Interviewer: The target is a SnoaL-like domain-containing protein: MAEHNKIILEKANAAVTAGDYEAFLSFCTENTRWVFVGDRILQGKDAVREYMSVTYLEPPKFRVEHFIAEGDFVTAIGSISMKDADGEMKAYAYCDVWRFQEGKMAELKAFVIEVDAMS

The starting binder is a nanobody: QWQLVESGGGLVQAGGSLRLSCTASGFTFSKYLMAWYRQTAGNEREWVAFIRNDGKILYAKSVKGRFTISRDNAKNTVYLQMNSLKPEDTAVYYCATRKAGSILRSKIHWGQGTPVTVSS

Predicted starting complex, target first:
Amino acid sequence: MAEHNKIILEKANAAVTAGDYEAFLSFCTENTRWVFVGDRILQGKDAVREYMSVTYLEPPKFRVEHFIAEGDFVTAIGSISMKDADGEMKAYAYCDVWRFQEGKMAELKAFVIEVDAMS
Amino acid sequence: QWQLVESGGGLVQAGGSLRLSCTASGFTFSKYLMAWYRQTAGNEREWVAFIRNDGKILYAKSVKGRFTISRDNAKNTVYLQMNSLKPEDTAVYYCATRKAGSILRSKIHWGQGTPVTVSS
């Protein structure tokens, strides 16, 4: 179960990298719920679709450093880079805690930090 | 200062049409995503449609095929053509703008809203 869910997440991430966001959404439950801790909540596929379209001006480039799988959960730790509206590359570090339900991504709790100079 | 002023709301019968407009000032309109949201009493605002500065458009599932968003950068104006209106489209409609391309929420600038009532 846990190892199977990790493989599903890897396939879903590949869909995002390829810019096939509808393929990504096919791995989510209909009522998928995403919590960006300290930022916002996205409820359902329509909200996620809107988010991805606003956020990903081009397919993002991300690198998963670690997957940690236990029970129904898969945690992915890594980095993502993407172009912003001004054409500048933005970089983020993330920790995504996914809860799976019957092989579909049902919930996300995301901890995301923009990586720029700390002063 | 940033301003967004909505107009075009009103009372319409189910099956009818309305065209909303939102005129913007105080920023470089052509560089920002423009969006429409709507809100019913006691609920959070829900997005309806957006149009990016590069022309990409997305609609909420509940309005796709019935609503059309467009923008006229020369007039600093975004439009929402609402056709085949249903009673569930009754809401206060808000114009909004923000930067695209950020994983974390950028500041959203809101208009004051224009009420739309669709009677059965």

Where do they meet?

Designer: The nanobody covers a target helix carrying E50, S53 and V54, while its CDR3 loop reaches strands bearing D39, R40, I80, M82, Y92 and V112. Numbering is sequential along each chain, not by an antibody scheme. The structures and binding effects, however plausible, are computed rather than measured.

Interviewer: Binder L58 rests against target R49 and E50. Binder R98 forms a salt bridge with target E50, touches V54 and lies near R40. Would the L58R, R98Q variant bind weaker than the start, or stronger?

Designer: Weaker, the prediction says, with no reliable pose. The new arginine may repel target R49, but the mutations aren't separated.

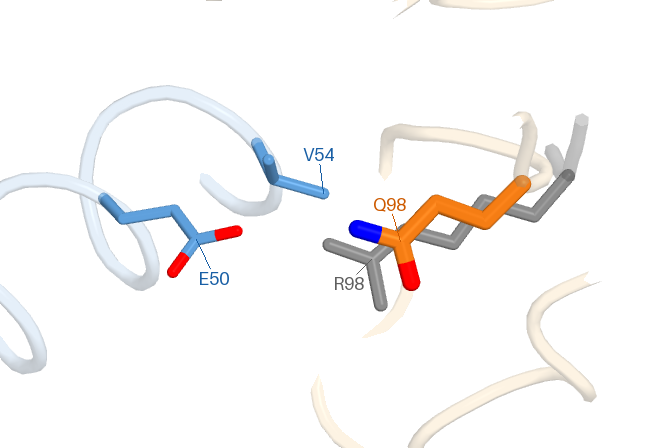
R98Q beside target E50 and V54, with the old side chain gray, the new one orange and target residues blue. In every panel, a dashed line is a polar contact in that particular model; only those that persist from model to model count as bonds in the text.

Interviewer: In CDR2, K56 grazes target S53; in CDR3, G101 hydrogen-bonds to target V54, backbone to backbone. Is the K56N, G101V variant a weaker or stronger partner?

Designer: Weaker, it appears from the model, and its placement is uncertain. Valine may not fit where glycine brings the backbones together, though K56N could contribute.

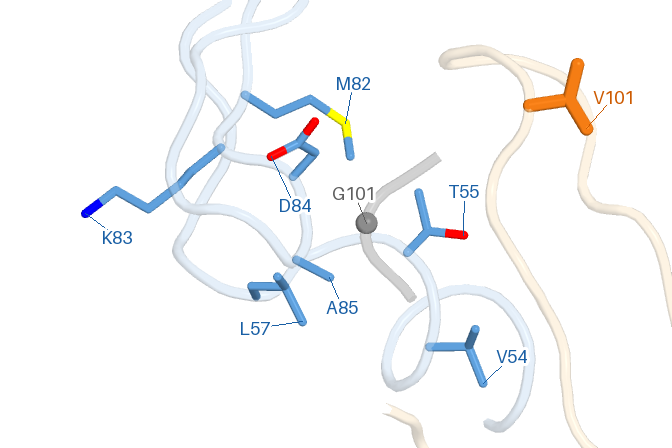
G101V, laid onto the earlier design's pose, near target V54, T55, L57 and M82.

Interviewer: Binder A100, like R98, touches target V54. After R98Q with A100G, how well does this nanobody bind?

Designer: About as well as before, by prediction, so neither is kept. Q98 still touches target V54, G100 only skims it, and binder R52 gains a hydrogen bond to target L57's backbone. Losing attraction to target E50 may be offset by losing repulsion from R40.

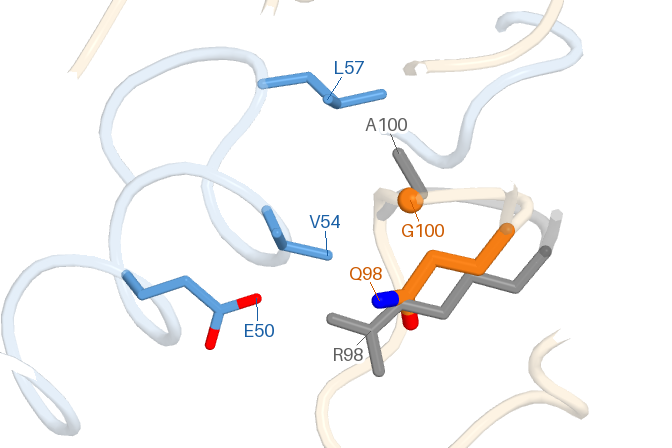
R98Q and A100G with target E50, V54 and L57.

Interviewer: L33, in CDR1, sits against target V54. Would L33W bind weaker than the running best, or stronger?

Designer: Most likely weaker, as modelled. No dependable pose emerges; tryptophan may be too bulky beside the helix.

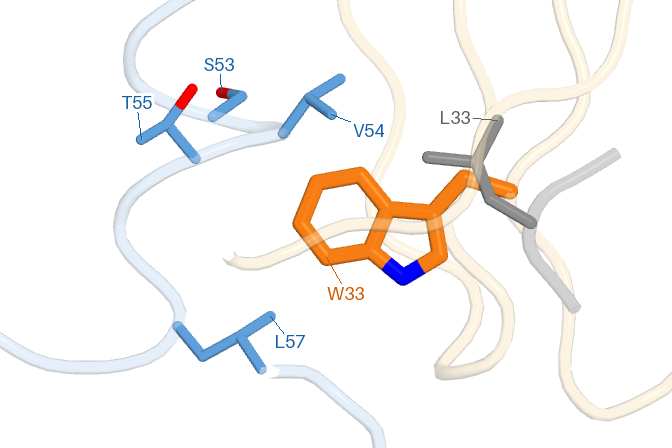
L33W with target S53, V54, T55 and L57.

Interviewer: The next design pairs L33F, at that same contact, with S102T in CDR3, where serine brushes target R40, T55, M82 and Y92. A weaker or stronger partner?

Designer: A weaker one is predicted, with its position unresolved. Another large ring at 33 could crowd the helix, but threonine's extra methyl may also matter.

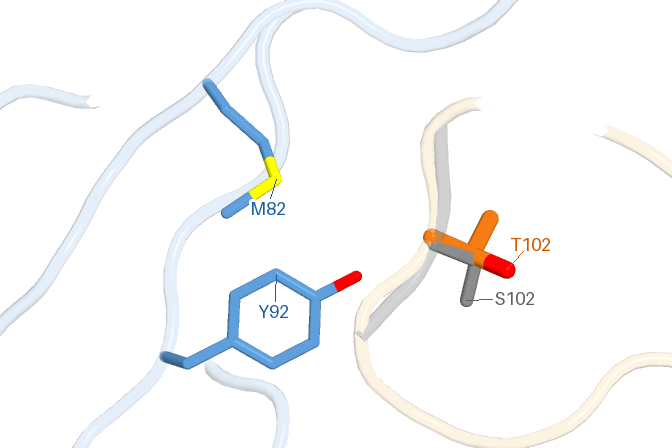
S102T with target M82 and Y92.

Interviewer: R105, in CDR3, hydrogen-bonds with target D39 and lies against D39 and R40. After R105I, how well does it bind?

Designer: Less well is the expectation, and there is no trustworthy pose. Isoleucine's side chain cannot donate arginine's hydrogen bond to the target backbone, a plausible cost.

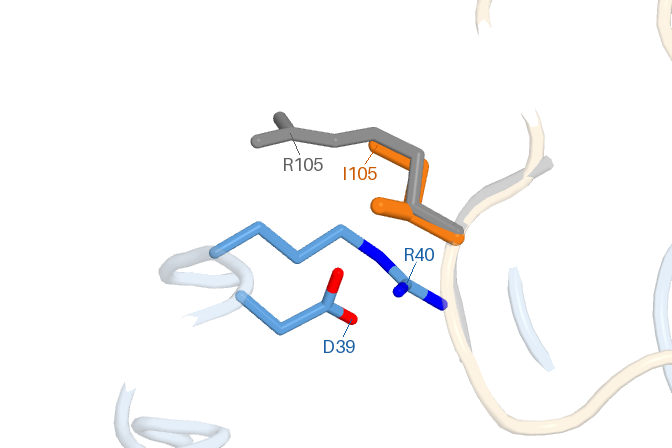
R105I with target D39 and R40.

Interviewer: F50, in CDR2, covers target E50, S53 and V54. Would F50Y bind weaker or stronger?

Designer: Weaker, going by the prediction, which cannot place it confidently. Only a hydroxyl is added, suggesting little room or no partner for a buried polar group.

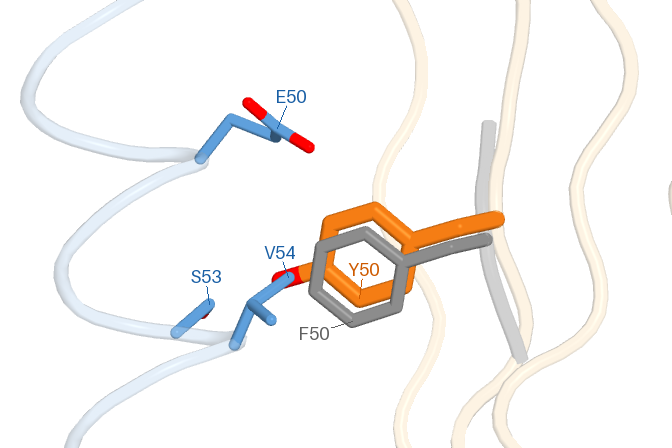
F50Y with target E50, S53 and V54.

Interviewer: Another design combines L33W, over target V54, with L58Q, replacing the CDR2 leucine against target R49 and E50. Is it a weaker or stronger partner?

Designer: Weaker in the model, without a settled pose. L33W already scores worse alone, so this says little about glutamine.

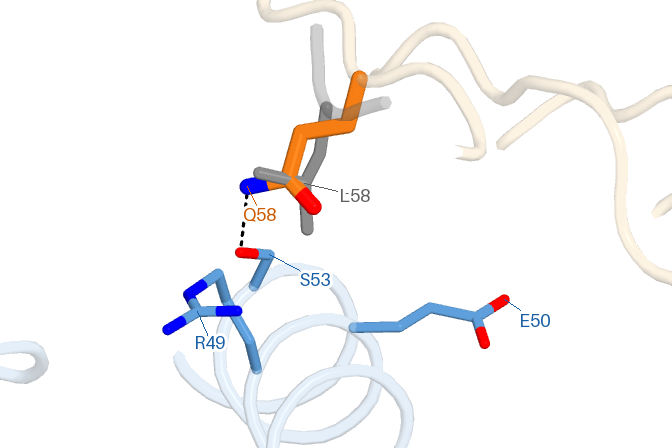
L58Q with target R49, E50 and S53.

Interviewer: R52, in CDR2, hydrogen-bonds to target S53's backbone and leans on L57. How is binding after R52N?

Designer: Probably poorer, as computed. The pose is uncertain, but asparagine may be too short to reach those partners.

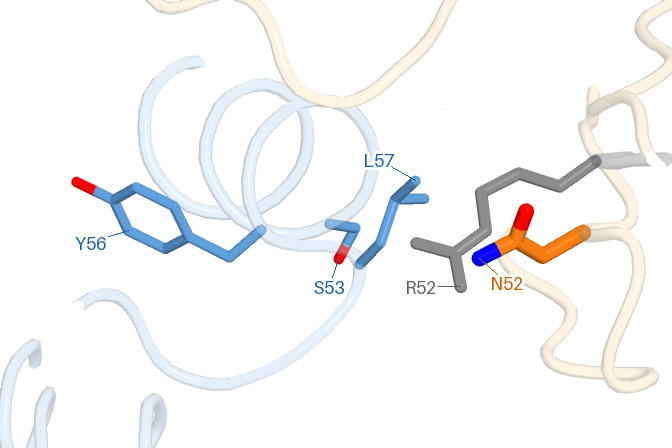
R52N with target S53, Y56 and L57.

Interviewer: R52W replaces that same arginine, and L104Q replaces a CDR3 leucine touching target V112. Is this design a weaker or stronger partner?

Designer: It is predicted to be weaker, with no clear placement. Tryptophan probably cannot reproduce arginine's flexible reach to backbone oxygens, though neither mutation is isolated.

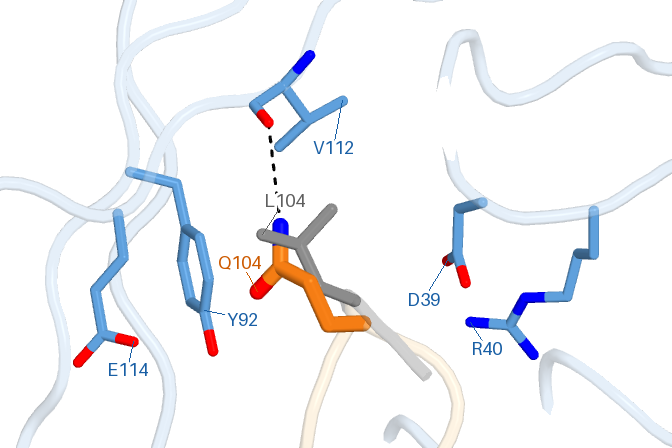
L104Q with target D39, R40, Y92, V112 and E114.

Interviewer: After L104N alone, replacing that leucine against target V112, how well does it bind?

Designer: About as well as before, the model suggests, so the start remains the running best. Asparagine makes only glancing contacts, while binder R105 gains a salt bridge with target D39, which may compensate. That tolerance also casts suspicion on R52W in the previous design.

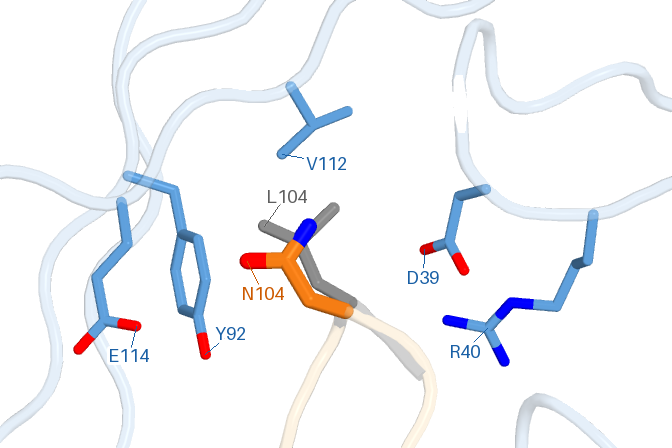
L104N with target D39, R40, Y92, V112 and E114.

Interviewer: I103, in CDR3, nestles among target T55, I80, M82, Y92 and V112, its backbone hydrogen-bonded to R40 and Y92. Would I103F bind weaker or stronger?

Designer: Weaker is the prediction, and no convincing pose appears. This largely hydrophobic patch may suit a branched side chain better than a ring.

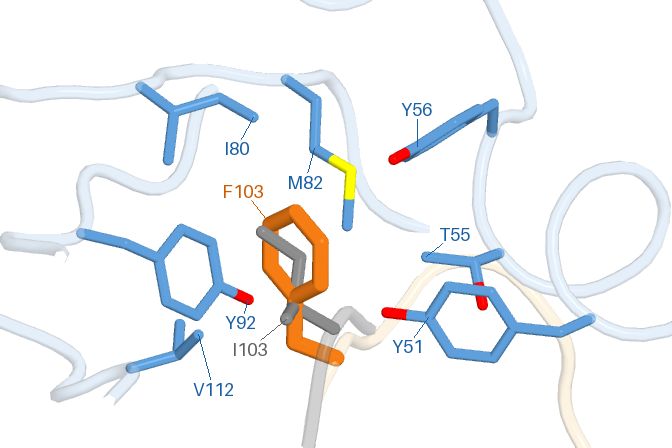
I103F with target Y51, I80, M82, Y92 and V112.

Interviewer: Back to binder F50, over target E50, S53 and V54, and binder R98, paired with target E50 but near R40. Is the F50L, R98K variant a weaker or stronger partner?

Designer: Much stronger, it appears from the prediction, and both mutations carry forward. L50 touches target E50 and S53. K98 keeps the salt bridge and V54 contact without sitting close to target R40's positive charge. In the framework, Y37 gains a hydrogen bond to target E50 and W47 meets target D46; binder R52 also bonds to target L57's backbone. Less bulk and less repulsion may let the nanobody settle better, but neither mutation can take sole credit.

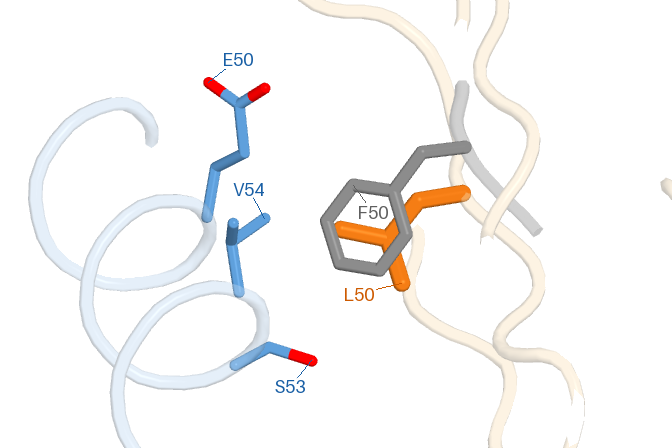
F50L with target E50, S53 and V54.

Interviewer: In this new running best, binder L58 touches target R49. After L58Y, how well does it bind?

Designer: Far better than before, as predicted, so the tyrosine stays. It lies against target S53 instead, while binder L50 loses its contact with target E50. A broad ring may cover the helix better, though these contacts don't explain so large a gain.

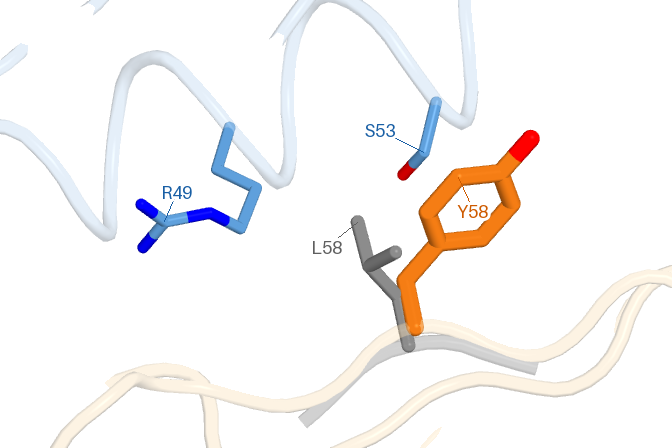
L58Y with target R49 and S53.

Interviewer: Binder K98 pairs with target E50 and touches V54. Would K98I bind weaker than the running best, or stronger?

Designer: Weaker, according to the model, so lysine stays. Isoleucine still touches target V54, but the salt bridge disappears, as does binder A100's contact with V54. The charge probably matters; unlike R98Q earlier, this mutation has no repulsion to relieve in exchange.

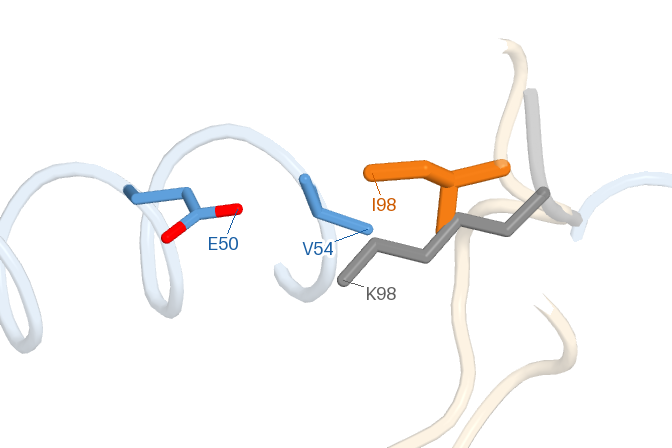
K98I with target E50 and V54.

Interviewer: Binder I103 now contacts target I80, M82, Y92 and V112, with both backbone hydrogen bonds intact. Does I103F make this running best a weaker or stronger partner?

Designer: Weaker, by prediction. The ring adds contacts with target Y51, T55 and Y56, but the hydrogen bond to Y92 goes. Binder S102 also loses its backbone bond to target T55, and binder L104 leaves target V112. The extra bulk seems to displace the loop.

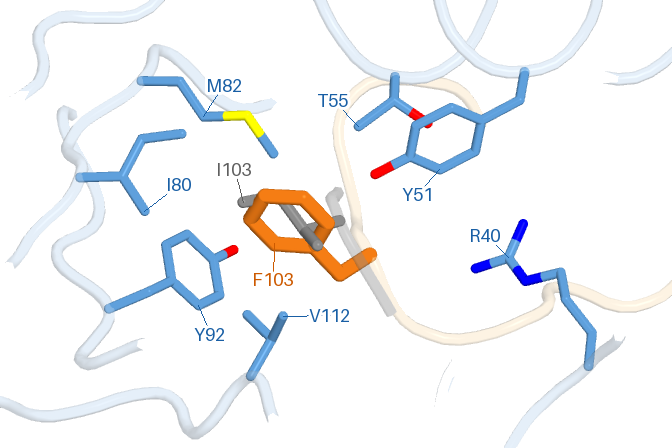
I103F with target R40, Y51, T55, M82, Y92 and V112.

Interviewer: Which design is best overall?

Designer: The one carrying F50L, L58Y and R98K, predicted to bind far better than the start, with a confidently modelled interface: QWQLVESGGGLVQAGGSLRLSCTASGFTFSKYLMAWYRQTAGNEREWVALIRNDGKIYYAKSVKGRFTISRDNAKNTVYLQMNSLKPEDTAVYYCATKKAGSILRSKIHWGQGTPVTVSS

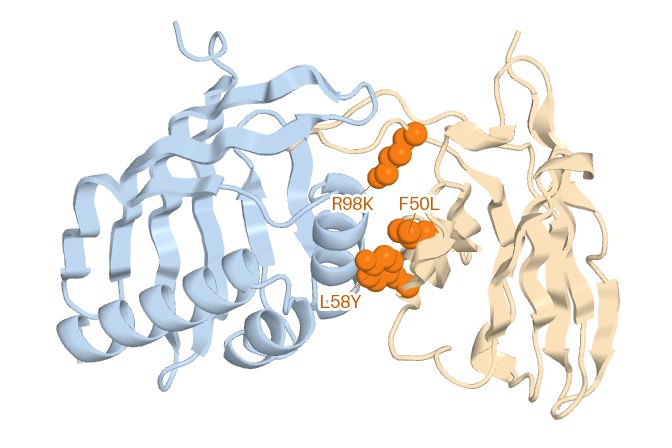
The whole final complex, with the target pale blue, the binder pale orange and side chains that differ from the start as orange spheres.

Interviewer: So what does this target want from a binder?

Designer: Along the helix, the predictions favor binder leucine 50 together with lysine 98, which joins framework Y37 in engaging target E50. They also favor tyrosine at 58 against target S53, leucine at 33 against target V54, and arginine at 52 to reach the target's backbone.

In CDR3, they favor isoleucine at 103 on the hydrophobic patch, arginine at 105 beside target D39, and probably glycine at 101, with the loop's backbone hydrogen bonds preserved. Position 104 tolerates asparagine.

They disfavor large rings at 33 and 103, tyrosine at 50, asparagine at 52, and isoleucine in place of the charges at 98 and 105. Extra hydrophobic contact appears to be a poor trade when it costs the loop its hydrogen bonds.